Designing a minibinder against a NIPSNAP protein

The target is a NIPSNAP protein from Pseudomonadota, possibly a single domain of it.

Target sequence: MSNSLWIHYARPRPHWYRLSETERREKQARWDQLAKQAIQAGAARIGVYHIRGQHDFQTVELWHFPDAEAAFAHWANLTAAAYNEWFAFSNNIGLPLENSAYEHAGS

Starting binder sequence: MVSEKLRSLAVSIEVEVSGDGWVRVRMLLPNSNVLEAFKEGLRFFRERGYDLVSASVLQDPESPKFIILIMNFKKRS

In silico complex, binder last:
Amino acid sequence: MSNSLWIHYARPRPHWYRLSETERREKQARWDQLAKQAIQAGAARIGVYHIRGQHDFQTVELWHFPDAEAAFAHWANLTAAAYNEWFAFSNNIGLPLENSAYEHAGS
Amino acid sequence: MVSEKLRSLAVSIEVEVSGDGWVRVRMLLPNSNVLEAFKEGLRFFRERGYDLVSASVLQDPESPKFIILIMNFKKRS
Repeated sequence: MSNSLWIHYARPRPHWYRLSETERREKQARWDQLAKQAIQAGAARIGVYHIRGQHDFQTVELWHFPDAEAAFAHWANLTAAAYNEWFAFSNNIGLPLENSAYEHAGS
Repeated sequence: MVSEKLRSLAVSIEVEVSGDGWVRVRMLLPNSNVLEAFKEGLRFFRERGYDLVSASVLQDPESPKFIILIMNFKKRS
């Protein structure tokens, strides 16, 4: 099973801040539910980190997915829940360096 | 080139083929098409001996409804 890295950068768009606290919590709860579903399906969230001052984005999330298709499915679920309308983003997906061409002499 | 299905999913497609066996595909498309375009790109190039190495989904700075999907493939040895 290939282990795909998903690197997700995010920053709230300006109009996010005009929502009420209740509205923000409701939207966040929906996206948190999607994150939980992805984890139940085999993804692992390594962490969420503050990066303001080092990057144009405020946060970065690091995830492992069973494969790249699973990572893209999660992104599709987030966009269907309007995540990208409220958050600016950048996603990078990397696959493992799979082949080691080295040989163990005398092992 | 690329499949008719990919052309129907994307506003524009650019394919860069290098002499060392790398192919980069850059697509401008609606967010709603990302998963299907990824699956089709993966199918099309895998059938032709290319394995996916990495990908990116970048927002269009002017509109959240469009994204740039980049897929990087390497020729299977």

All structures and binding effects here are computed predictions, not laboratory measurements.

1. Problem: How does the K39L, A55L variant bind compared with the parent sequence, the best binder so far? Solution: It is predicted to bind far more weakly, with no reliable pose. Binder K39, on a helix, loses the charge for its salt bridge to target E69. Binder A55, on a strand, lies against target F72, where leucine may not fit. Either mutation could be responsible.

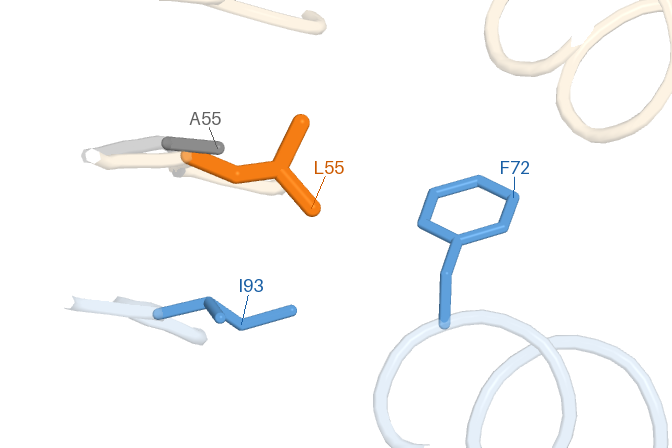
A55L is shown near target F72 and I93, with the old side chain gray, the new one orange and target residues blue. Only one of the repeated predictions is pictured each time, with dashes for its possible hydrogen bonds; the discussion ignores those that don't recur across predictions.

2. Problem: What happens to affinity when N31Y and Q59Y are introduced? Solution: Predicted affinity falls sharply, and no convincing complex forms. In the parent sequence, N31 touches target T79, while Q59 hydrogen-bonds to target R13 and the F89 backbone. A bulky ring might disrupt either site.

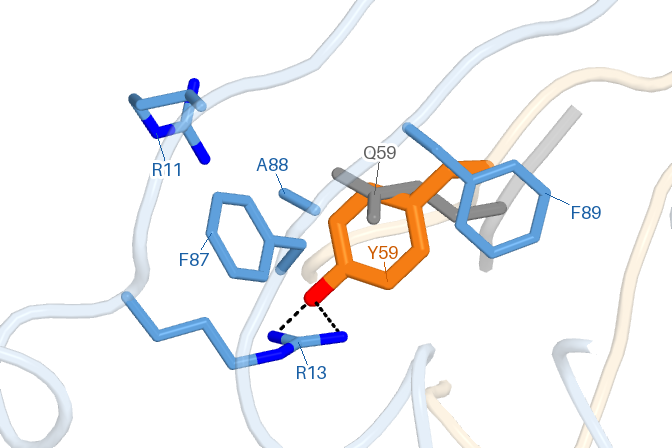
Q59Y is shown near target R13, A88 and F89.

3. Problem: Do L52I and V57I undermine what the parent sequence does well? Solution: No, the variant is predicted to keep pace, though it is not adopted. These conservative strand mutations leave position 52 against target L95, and position 57 against target F72, W75 and N91.

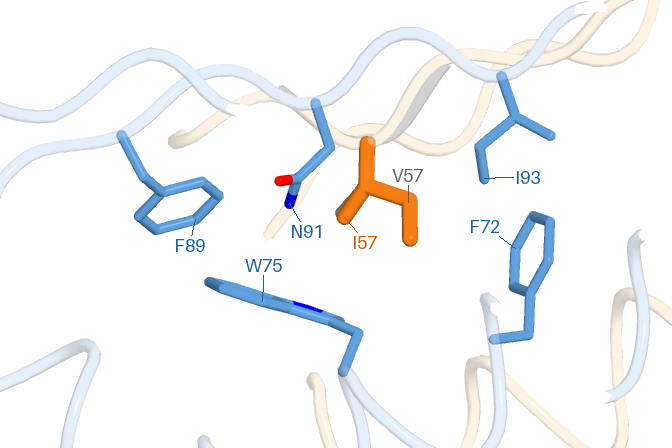
V57I is shown near target F72, W75 and N91.

4. Problem: How does the V11D, Q59E variant bind compared with the parent sequence? Solution: It is predicted to bind far more tightly and becomes the parent sequence. Glutamate turns the hydrogen bond with target R13 into a salt bridge while keeping glutamine's contacts with target A88 and F89. The charge pairing is the likely cause, since position 11 has no lasting target contact, but neither mutation is tried alone.

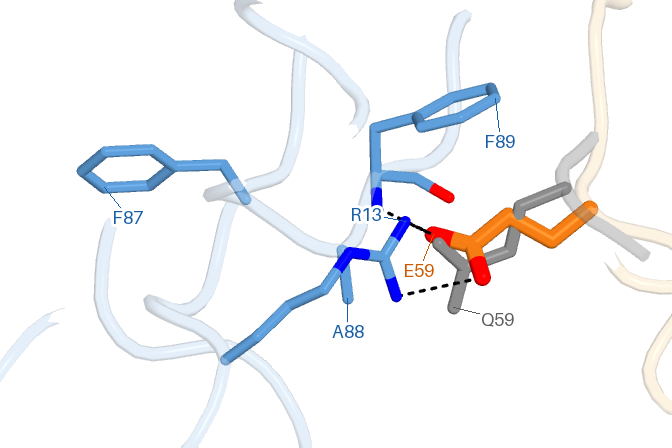
Q59E is shown near target R13, A88 and F89.

5. Problem: What happens to affinity with A55F and E59I? Solution: Predicted affinity drops steeply, leaving no dependable pose. Isoleucine cannot form a salt bridge with target R13. Phenylalanine may also crowd the spot where binder A55 rests on target F72 and I93 and pairs backbones with I93.

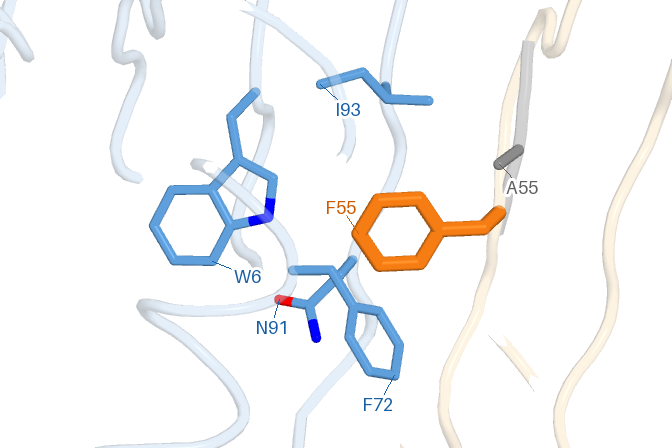
A55F is shown near target F72, N91 and I93.

6. Problem: Do L35M and S54L undermine the parent sequence? Solution: Yes, predicted binding suffers greatly. On the binder helix, methionine keeps target F72 and A73 but loses A76, suggesting that leucine's branched shape fits better. Position 54 only grazes target I93 and G94 with either side chain. These modest changes do not fully explain so large a loss.

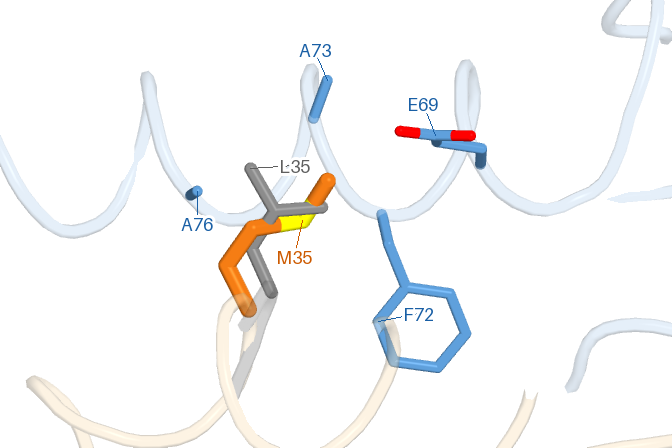
L35M is shown near target F72, A73 and A76.

7. Problem: How does the L52M, K75R variant bind compared with the parent sequence? Solution: It is expected to bind about as well and is not kept. Methionine only brushes target A68 and L95, whereas leucine sits against L95, so this spot seems tolerant. Binder position 75 has no steady target contact either way.

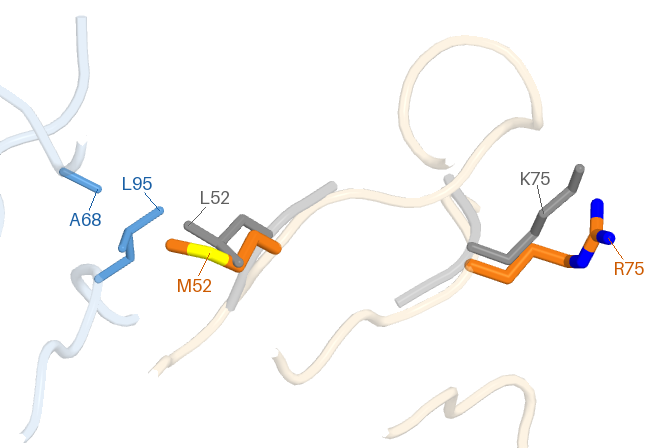
L52M and K75R are shown with target A68 and L95.

8. Problem: What happens to affinity with E59Y and S77H? Solution: Computed affinity falls a long way. Tyrosine still touches target A88 and F89, but loses the R13 salt bridge and the hydrogen bond to the F89 backbone. Binder position 77, at the chain's end, makes no steady contact, so those polar losses are the likelier cause.

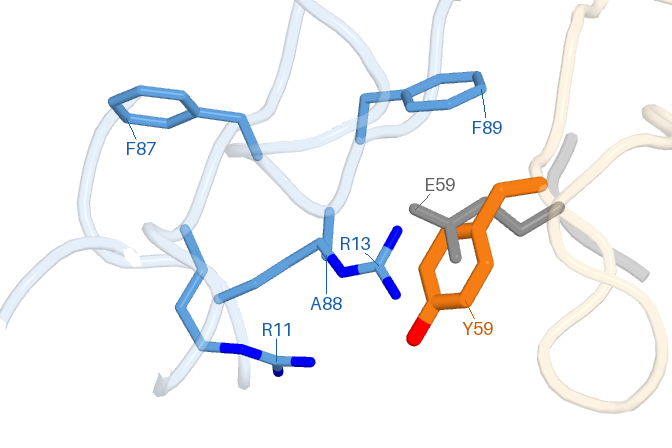
E59Y is shown near target R13, A88 and F89.

9. Problem: Do N31H and V34L undermine the parent sequence? Solution: Yes, the predicted loss is large. Histidine trades asparagine's contacts with target W75 and T79 for N84 and F89. L34 stays on target F72, but binder L35 loses target A76, and binder V57 loses packing with target W75 and N91. The larger helix side chains may be nudging their neighbors out of place.

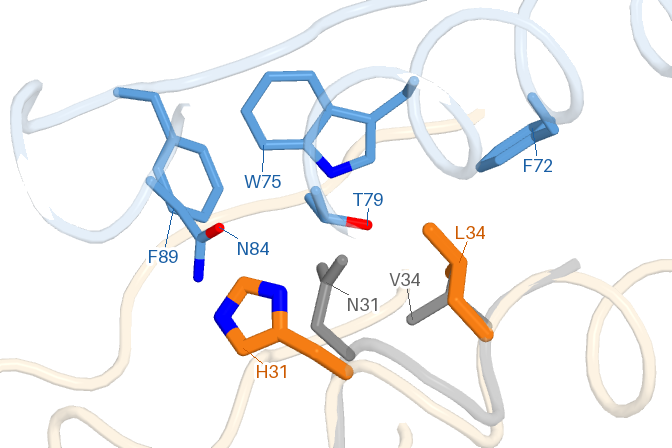
N31H and V34L are shown near target F72, W75, T79, N84 and F89.

10. Problem: How does the L35A, V57L variant bind compared with the parent sequence? Solution: It is predicted to bind much more weakly. Alanine scarcely reaches target F72 and A76 and loses A73, probably leaving a hydrophobic gap. L57 keeps valine's contacts, although leucine is generally less suited to a strand and may share the blame.

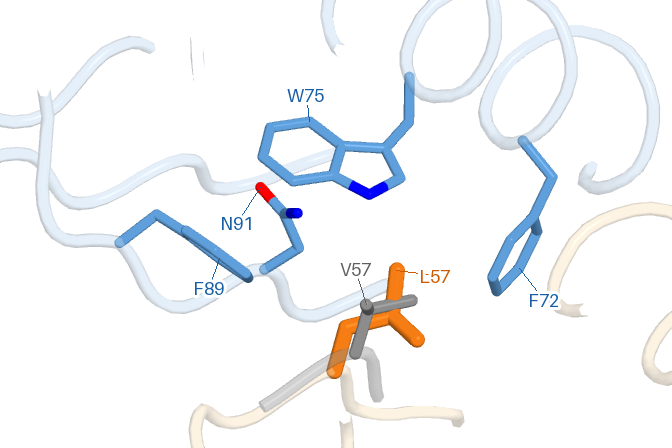
V57L is shown near target F72, W75 and N91.

11. Problem: What happens to affinity with L35M and V57A? Solution: Modelled affinity falls markedly. M35 again loses target A76, though it now reaches E69. A57 keeps its backbone hydrogen bond to target N91 but no longer packs against that residue. New contacts from binder V34 and I67 to target W75 apparently cannot compensate.

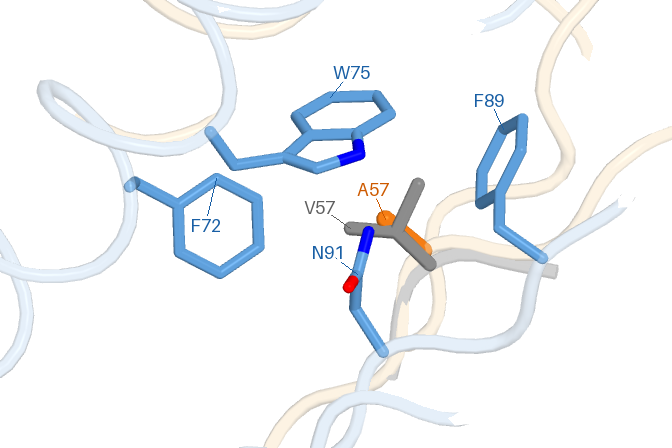
V57A is shown near target F72, W75 and N91.

12. Problem: Do L52F and I67Q undermine the parent sequence? Solution: No, the variant is predicted to build on it and becomes the parent sequence. The ring of F52 spans target A68 as well as L95. On a neighboring strand, I67 only skims target F89, whereas Q67 rests against F89 and W75 and hydrogen-bonds to W75. Either gain might outweigh the losses, which include binder V53's backbone bond to target L95.

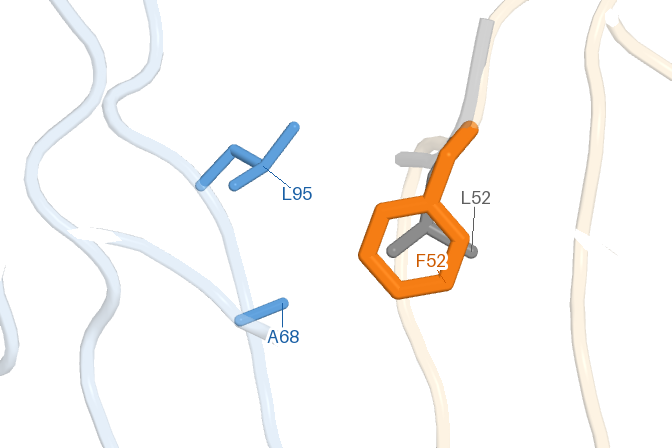
L52F is shown near target A68 and L95.

13. Problem: How does the N31Y, S77Q variant bind compared with the parent sequence? Solution: It is predicted to bind more tightly and is carried forward. Tyrosine keeps target T79 and extends to N84 and F89, while Q77 makes no steady contact. The ring's broader packing probably helps, which suggests that Q59Y was the trouble in variant 2.

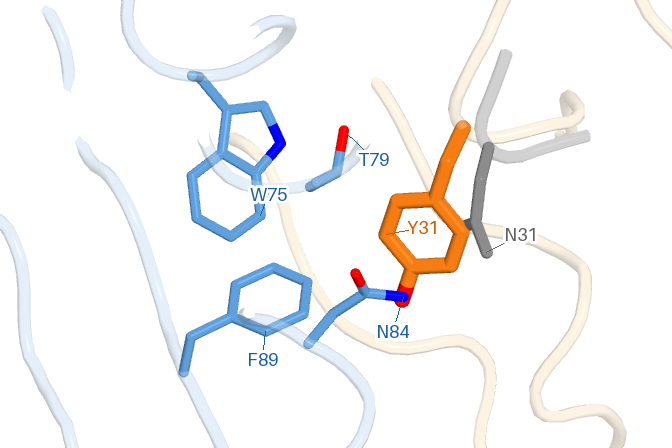
N31Y is shown near target T79, N84 and F89.

14. Problem: What happens to affinity with Y31N and V57I? Solution: Predicted affinity falls. Asparagine retreats to target T79, giving up N84 and F89, while I57 adds a contact with target I93. Since V57I was tolerated in variant 3, losing the tyrosine is the more plausible cause.

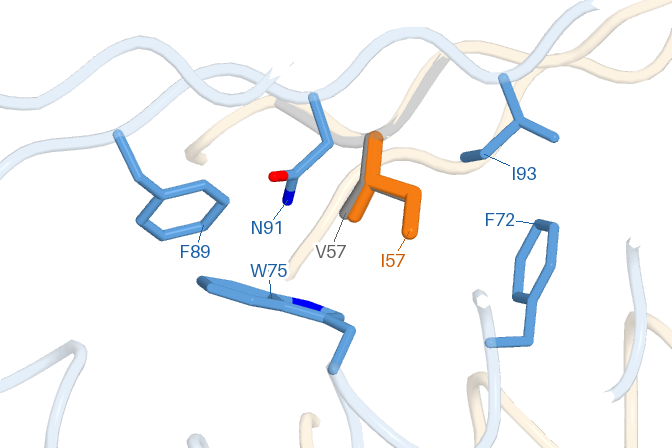
V57I is shown near target F72, W75, N91 and I93.

15. Problem: Do A55G and E59R undermine the parent sequence? Solution: Yes, predicted binding is far weaker. Glycine keeps the backbone bond to target I93 but has no side chain to set against I93 and F72. Arginine loses the salt bridge and the bond to the target F89 backbone, and it brings a like charge near target R13.

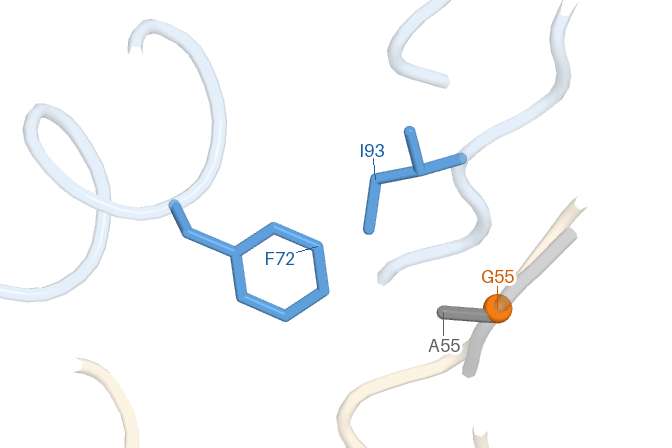
A55G is shown near target F72 and I93.

16. Problem: How does the F52L, E59P variant bind compared with the parent sequence? Solution: It is expected to bind far more weakly. Leucine gives up target A68. Proline, lacking both a charge and a backbone NH, loses target R13, A88 and the hydrogen bond to F89. Binder K39's salt bridge to target E69 also disappears. Leucine served at position 52 in earlier parent sequences, so proline probably does most of the damage.

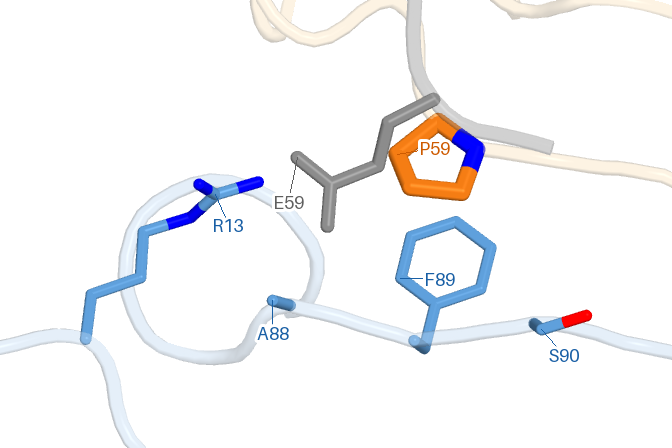
E59P is shown near target R13, A88 and F89.

17. Problem: What happens to affinity with V34Y and E59L? Solution: Computed affinity drops heavily. Y34 touches target F72, W75 and A76 just as valine does, so its bulk reaches nothing new. L59 stays against target A88 and F89 but forfeits the R13 salt bridge and the F89 backbone bond, which likely accounts for much of the loss.

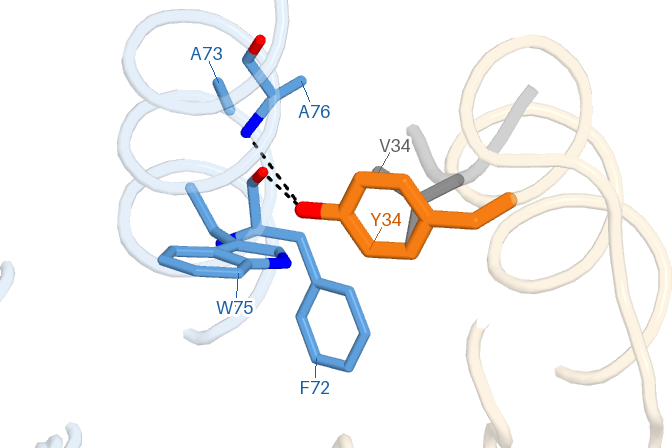
V34Y is shown near target F72, W75 and A76.

Variant 13 is the best overall and is predicted to bind far better than the starting design. It carries V11D, N31Y, L52F, Q59E, I67Q and S77Q.

Final binder sequence: MVSEKLRSLADSIEVEVSGDGWVRVRMLLPYSNVLEAFKEGLRFFRERGYDFVSASVLEDPESPKFQILIMNFKKRQ

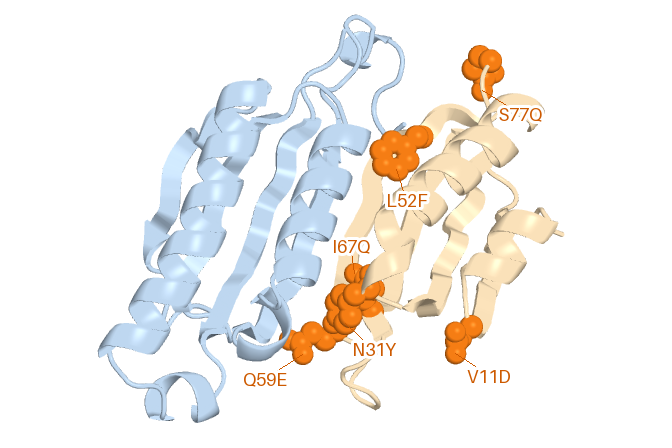
The final complex is shown with the target pale blue, the binder pale orange and side chains that differ from the start as orange spheres.

The predictions favor a binder that pairs a strand with target N91 and I93 and surrounds target F72 with hydrophobic side chains: V34, L35, F38, A55, V57 and L69. Binder position 35 does best with leucine, 55 with alanine, 34 with valine, and 57 with valine or perhaps isoleucine. Around this core, the favored design has aromatic rings at 31, against target T79, N84 and F89, and at 52, against target A68 and L95. Its polar anchors are E59 to target R13, K39 to target E69, S56 to target N92 and Q67 to target W75.

The predictions argue most consistently against replacing E59 with a hydrophobic, aromatic or positive residue, or with proline. They also disfavor enlarging position 34, resizing 55, and putting methionine or alanine at 35. Because the mutations come in pairs, each single-position preference remains an inference.